# Refining a Nanobody Against a DUF192 Domain Protein: A Worked Example

The target was a bacterial DUF192 domain-containing protein; the name marks a domain family first catalogued without a known function. The binder was a nanobody, a single antibody domain that reaches its target mainly through three loops, CDR1 to CDR3. Nothing here was measured in a laboratory: the structures and the binding outcomes are all computational predictions.

The site was a patch of neighbouring strands and loops, edged by a short helical stretch. Much of it was greasy and aromatic, but it also offered exposed backbone and an acidic side chain.

Target sequence: MSRPARWILVLSMLACGRSPPPEPRLANGEKIWISAGGVSLRVEVASTPESRSRGLMLREDLEWNEGILFVFDREGIYGFWMKDTFLPLSIAFVDSRRTIVAIEDMAPLDESIHLPPRPVLYALEVHRDWFRTHGVRVGDRLEFLGSPPPQEPGGALRDESSAPREQP

Starting nanobody sequence: QVQLVESGGGLVQAGGSLRLSCAASGSTSIFYKSGWYRQAPGKQRELVATISSGGITDYADSVKGRFTISRDNAKNTVYLQMNSLKPEDTAVYYCRHEEVSGRFIQVYWGQGTQVTVSS

Residues are numbered sequentially along each chain. In the starting model, CDR3 did most of the work. Binder R103 formed a salt bridge with target E125, used its side chain to hydrogen-bond T85 and the backbone of W81, lay against M57 and T85, and paired backbone to backbone with S53 and W81. Beside it, the backbone of binder G102 hydrogen-bonded S53 and W81. Binder F104 sat among target R52, F72, Y78 and F80, I105 met G79, W81 and I113, Q106 rested on Y78, and V107 lay against I77. Binder V100 and, from CDR1, Y32 both touched W81. This design was the first current lead, and each round tested one mutation on the lead of the moment.

1. Binding of the target by this binder after I105->L was predicted to have deteriorated, so the lead stood. Binder I105 had paired its backbone with target G79 and nestled against G79, W81 and I113. With leucine, the model gave no arrangement reliable enough to read contacts from. The two side chains are equally greasy and differ in shape, so the likely inference is that this pocket was sensitive to shape.

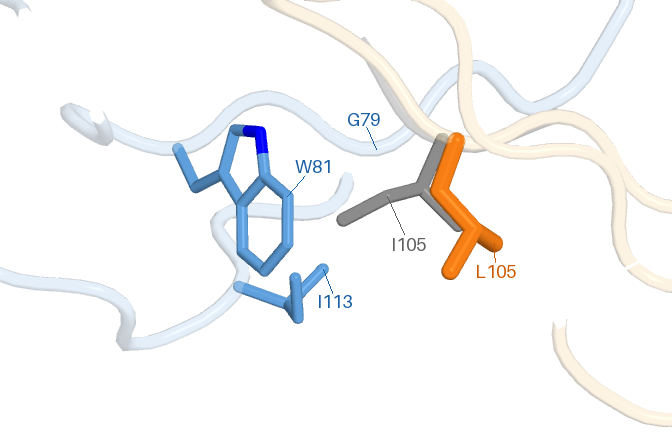
Close-up of I105->L near target G79, W81 and I113, with the old side chain in gray, the new one in orange and the target's residues in blue. Throughout, dashed lines are the polar contacts of just the one model drawn; the text goes by what most predictions agree on, which may be fewer bonds.

2. Introduced into the binder, R103->W gave an affinity that was predicted to be compromised, and the lead was kept. Arginine had supplied the salt bridge to target E125 and side-chain hydrogen bonds to T85 and the W81 backbone. Tryptophan is bulky and uncharged, so it could not replace that salt bridge, which probably contributed to the loss. The modelled complex did not settle into a dependable pose.

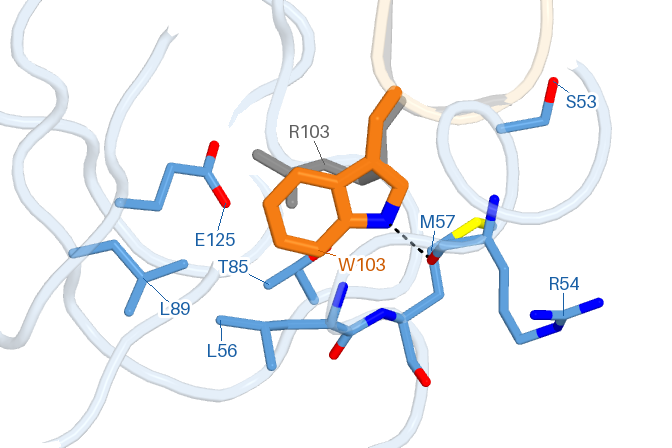
Close-up of R103->W, with target S53, R54, L56, M57, T85, L89 and E125.

3. On the matter of S101->V, binding was predicted to suffer, and the lead did not change. Binder S101, in CDR3, had only grazed target S53. Valine is greasier and cannot hydrogen-bond through its side chain, which may have suited a polar neighbour poorly. The contact lost was slight, however, and with no trustworthy pose for the variant, the explanation remains tentative.

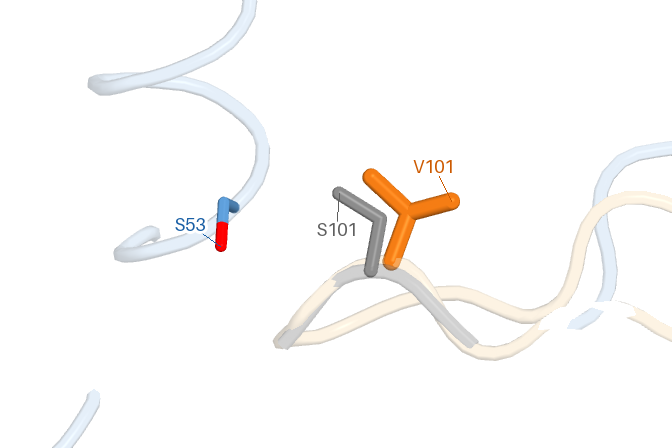
Close-up of S101->V beside target S53.

4. I'd call G102->Y a loser for binding the target, as far as the prediction goes; the lead was retained. Binder G102 had no side chain to offer, and its backbone hydrogen-bonded target S53 and W81. Tyrosine placed a large ring at this close approach, and crowding is the plausible reason that the model lost its firm placement.

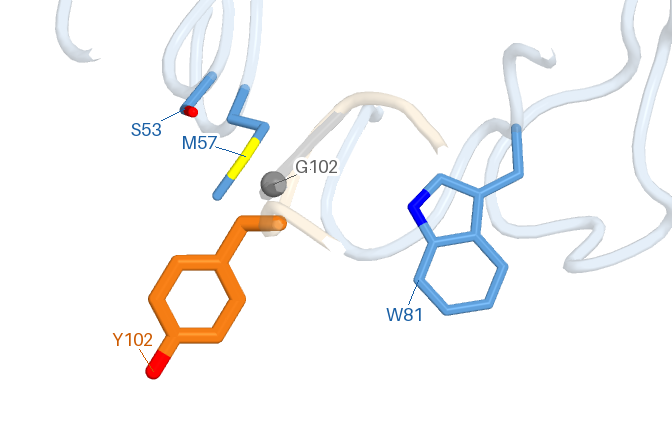
Close-up of G102->Y, with target S53, M57 and W81.

5. For binding to the target, G102->W was predicted to be detrimental, leaving the lead in place. The same backbone hydrogen bonds to target S53 and W81 were at stake. Tryptophan is the largest side chain of all, so crowding is again the simplest inference. No contacts could be assigned with confidence to the new residue.

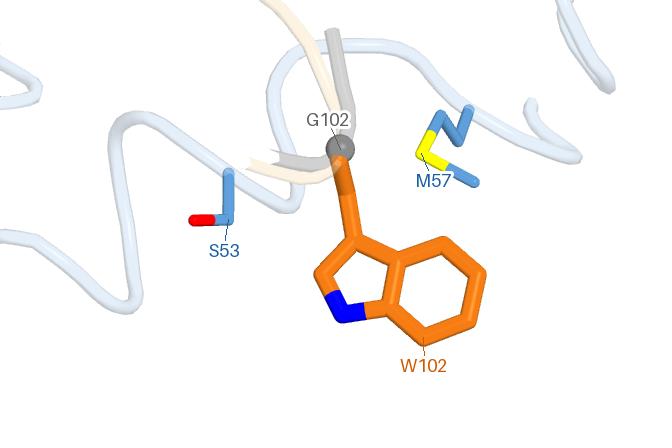
Close-up of G102->W, with target S53 and M57.

6. With V107->L put forward, the current lead was predicted to be matched as a binder of the target, but not surpassed, so valine was kept. Binder V107, late in CDR3, had paired its backbone with target I77 and rested against that residue. Leucine lay against target L115 instead, and the backbone pairing was no longer seen. One greasy contact replaced another, which may be why the balance held.

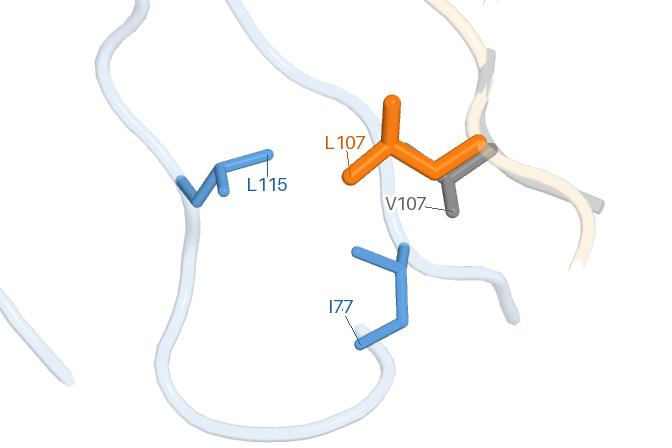
Close-up of V107->L, with target I77 and L115.

7. Binding of the target by this binder after R103->I was predicted to have deteriorated, and the lead carried on unchanged. Isoleucine could offer greasy contact near target M57, but neither a charge for E125 nor a side-chain hydrogen bond for T85 or the W81 backbone. Loss of that polar chemistry is the likely cause, though the variant's own pose was too uncertain to confirm it.

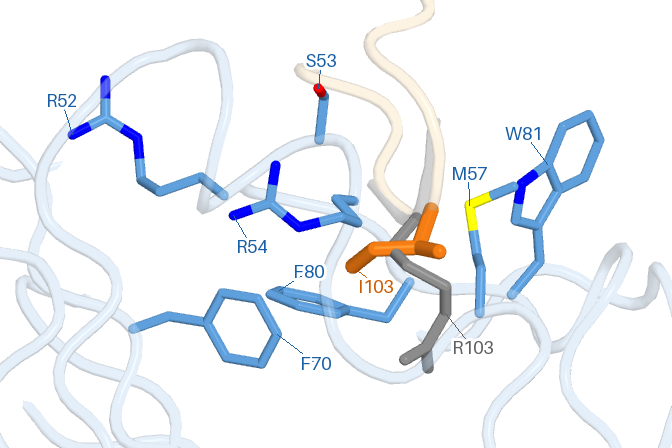
Close-up of R103->I, with target R52, S53, R54, M57, F70, F80 and W81.

8. Introduced into the binder, R96->F gave an affinity that was predicted to be compromised, so arginine stayed. Binder R96 sits at the start of CDR3 and had made only marginal contact with target L115. An aromatic ring might have been expected to enjoy a greasy neighbour, yet the model found no stable placement. So slim a starting contact does not explain the loss.

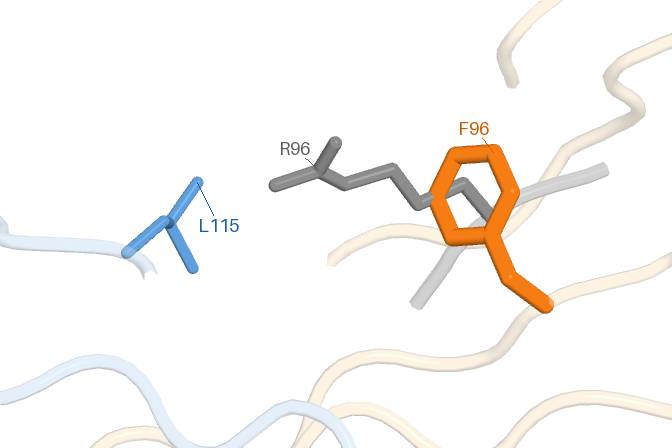
Close-up of R96->F beside target L115.

9. On the matter of V107->H, binding was predicted to suffer, and the lead kept its valine. Binder V107 had met target I77 through both its backbone and its greasy side chain. Histidine is more polar, a probable mismatch for the greasy I77. Its pose could not be modelled with confidence.

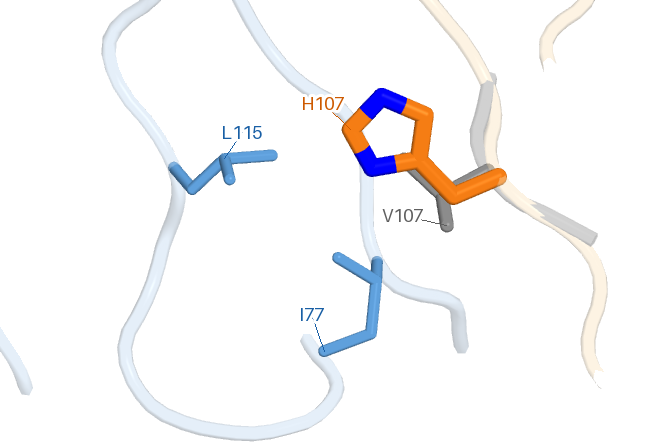
Close-up of V107->H, with target I77 and L115.

10. I'd call R103->D a loser for binding the target, again by prediction only; the lead held. This mutation reversed the charge at the position that had formed the salt bridge with target E125. Two acidic side chains would be expected to repel each other, the likeliest reason for the decline. No reliable pose emerged for the variant.

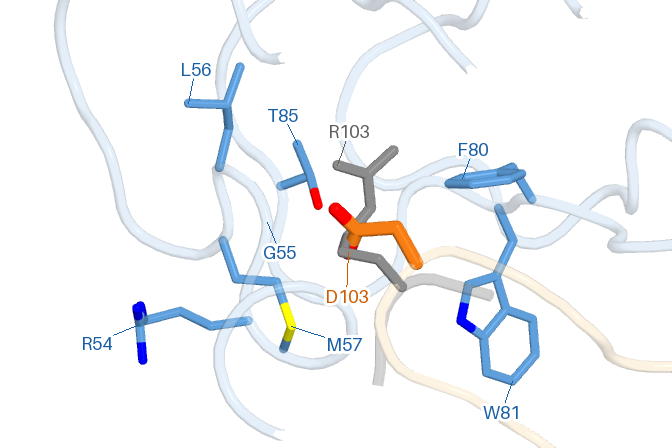
Close-up of R103->D laid onto the earlier design's pose, with target R54, G55, L56, M57, F80, W81 and T85.

11. For binding to the target, G102->S was predicted to be detrimental, and glycine remained in the lead. Serine is small and polar, a far gentler change than a bulky ring. Even so, the backbone hydrogen bonds to target S53 and W81 could no longer be placed with confidence. Perhaps there was little room for any side chain here.

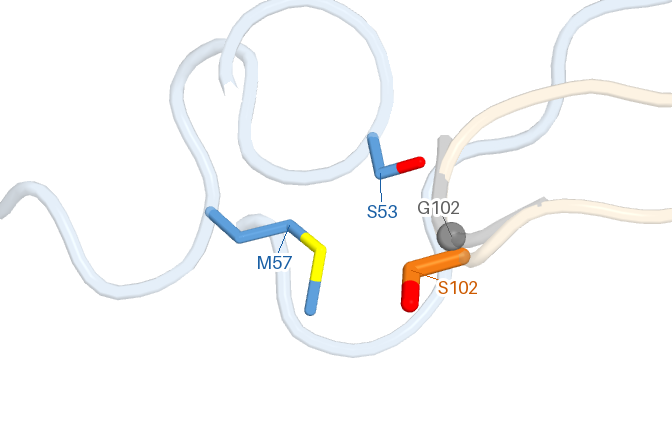
Close-up of G102->S, with target S53 and M57.

12. With Q106->S in place, the current lead was predicted to be outperformed by a wide margin as a binder of the target, and the mutated design became the new lead. Binder S106, in CDR3, still rested on target Y78, as glutamine had. Elsewhere, binder V100 and I105 both gave up their contact with W81. Serine's smaller size may have eased the fit, but the listed contacts do not account for so large a gain.

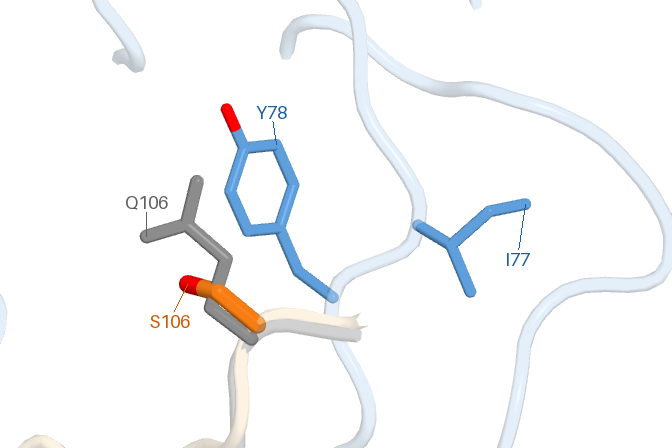
Close-up of Q106->S, with target I77 and Y78.

13. Binding of the target by this binder after I105->L, now tried beside S106, was predicted to have deteriorated greatly; the lead was unchanged. In this lead, binder I105 paired its backbone with target G79 and lay against G79 and I113. Leucine again left no dependable pose. The difference in side-chain shape remains the reasonable inference.

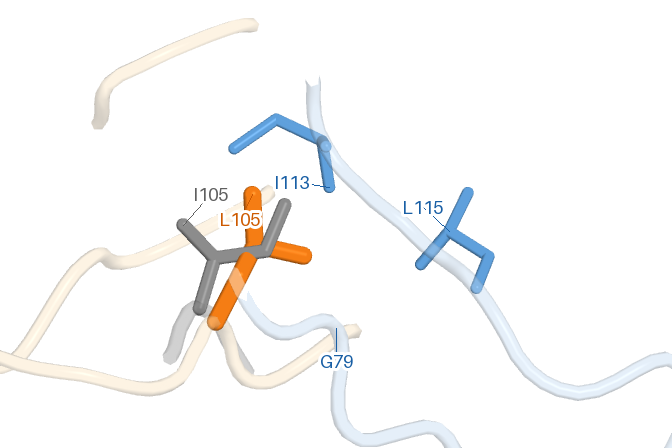
Close-up of I105->L in the S106 design, with target G79, I113 and L115.

14. Introduced into the binder, G102->I gave an affinity that was predicted to be severely compromised, and the lead kept glycine. The backbone of binder G102 was hydrogen-bonded to target W81 in this lead. Isoleucine is bulky close to the backbone, so crowding probably upset that approach. The model could not position the variant reliably.

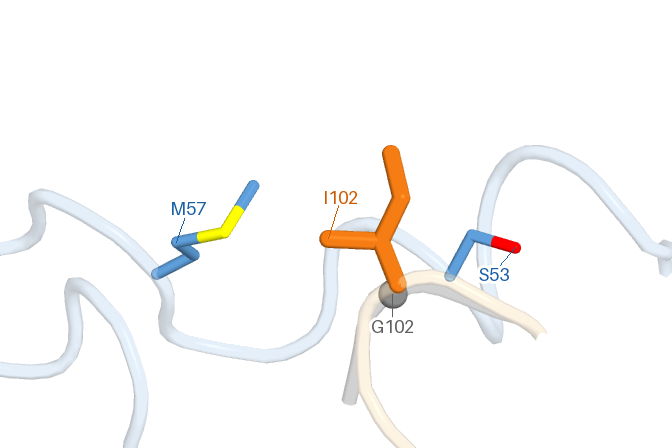
Close-up of G102->I, with target S53 and M57.

15. On the matter of S101->L, binding was predicted to suffer, and serine was kept. Both the old and new residues made only fleeting contact with target S53. Nearby, binder V100 regained its contact with W81, while I105 lost its contact with G79. A greasy leucine beside a polar serine is a plausible mismatch, though the mixed contact changes do not settle the matter.

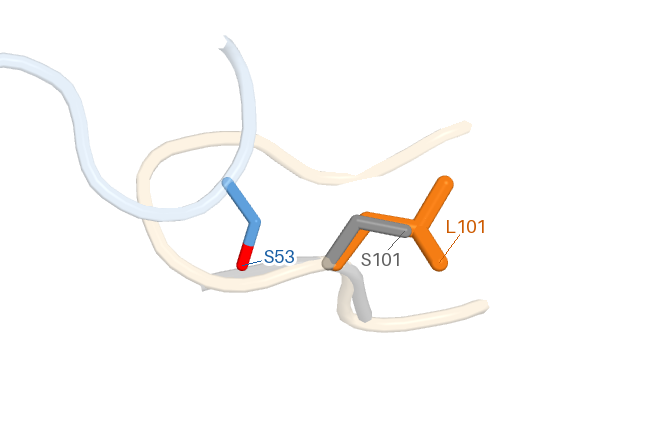
Close-up of S101->L beside target S53.

16. I'd call F104->V a winner for binding the target, on the strength of the prediction, and it joined S106 in the new lead. Binder V104 kept all four of phenylalanine's neighbours: target R52, F72, Y78 and F80. In addition, V100 touched W81, and S101 hydrogen-bonded S53 through both backbone and side chain. The smaller valine may have let the loop sit better.

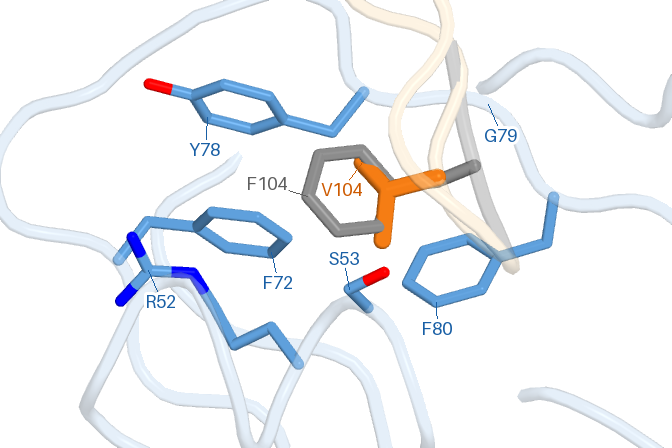
Close-up of F104->V, with target R52, S53, F72, Y78, G79 and F80.

17. For binding to the target, I30->S was predicted to be beneficial, and this mutation too was carried forward. Binder residue 30 lies in CDR1 and had no lasting contact with the target either before or after the change. Polar serine may suit an exposed loop better than greasy isoleucine, but the contacts offer no direct explanation.

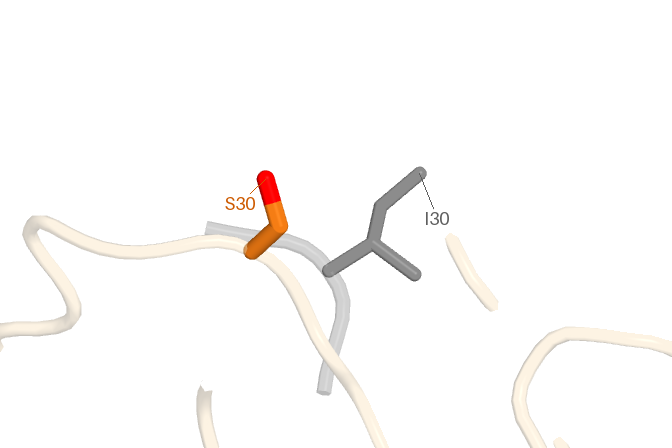
Close-up of I30->S, the old binder laid onto the new pose, with no target residue close enough to be drawn.

18. With S106->G tried, the current lead was predicted to remain the better binder of the target, so serine stayed. Both residues made similarly light contact with target I77 and Y78, so the contacts do not separate them. Glycine is more flexible and lacks serine's hydroxyl group; either difference might have cost something.

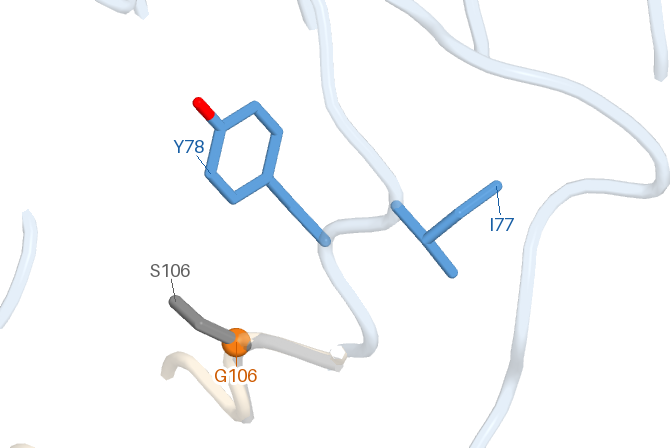
Close-up of S106->G, with target I77 and Y78.

The last lead, carrying Q106->S, F104->V and I30->S, was the best design overall, predicted to bind far better than the starting nanobody.

Final nanobody sequence: QVQLVESGGGLVQAGGSLRLSCAASGSTSSFYKSGWYRQAPGKQRELVATISSGGITDYADSVKGRFTISRDNAKNTVYLQMNSLKPEDTAVYYCRHEEVSGRVISVYWGQGTQVTVSS

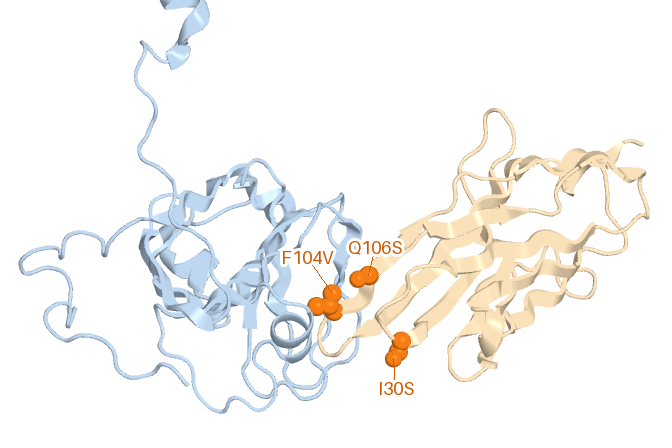
The whole final complex, with the target in pale blue, the binder in pale orange and the side chains that differ from the start shown as orange spheres.

What does this target want from a binder? The predictions favored a CDR3 built around R103, whose positive charge answered target E125 while its side chain also hydrogen-bonded T85 and the W81 backbone. Tryptophan, isoleucine and aspartate all fared worse there, so the charge looks worth protecting. Next to it, position 102 favored glycine: every side chain tried, from serine to tryptophan, was predicted to weaken binding. At 101, serine outdid valine and leucine, and in the final model it hydrogen-bonded target S53.

The greasy positions were more particular than greasiness alone would suggest. Isoleucine at 105 met G79, F80, W81 and I113 in the final model, and leucine failed there in two different leads. Position 104 favored compact valine over phenylalanine among R52, F72, Y78 and F80. Position 107 tolerated valine or leucine but not histidine. At 106, serine was favored over both glutamine and glycine, for reasons the contacts leave open.

Away from the centre, the evidence is thinner. Serine was favored over isoleucine at CDR1 position 30 without touching the target, and phenylalanine was disfavored at 96, the only replacement tried there. The predictions therefore favor keeping the arginine and the bare glycine, fitting compact greasy side chains to the strands, and avoiding bulk at 102 or lost charge at 103.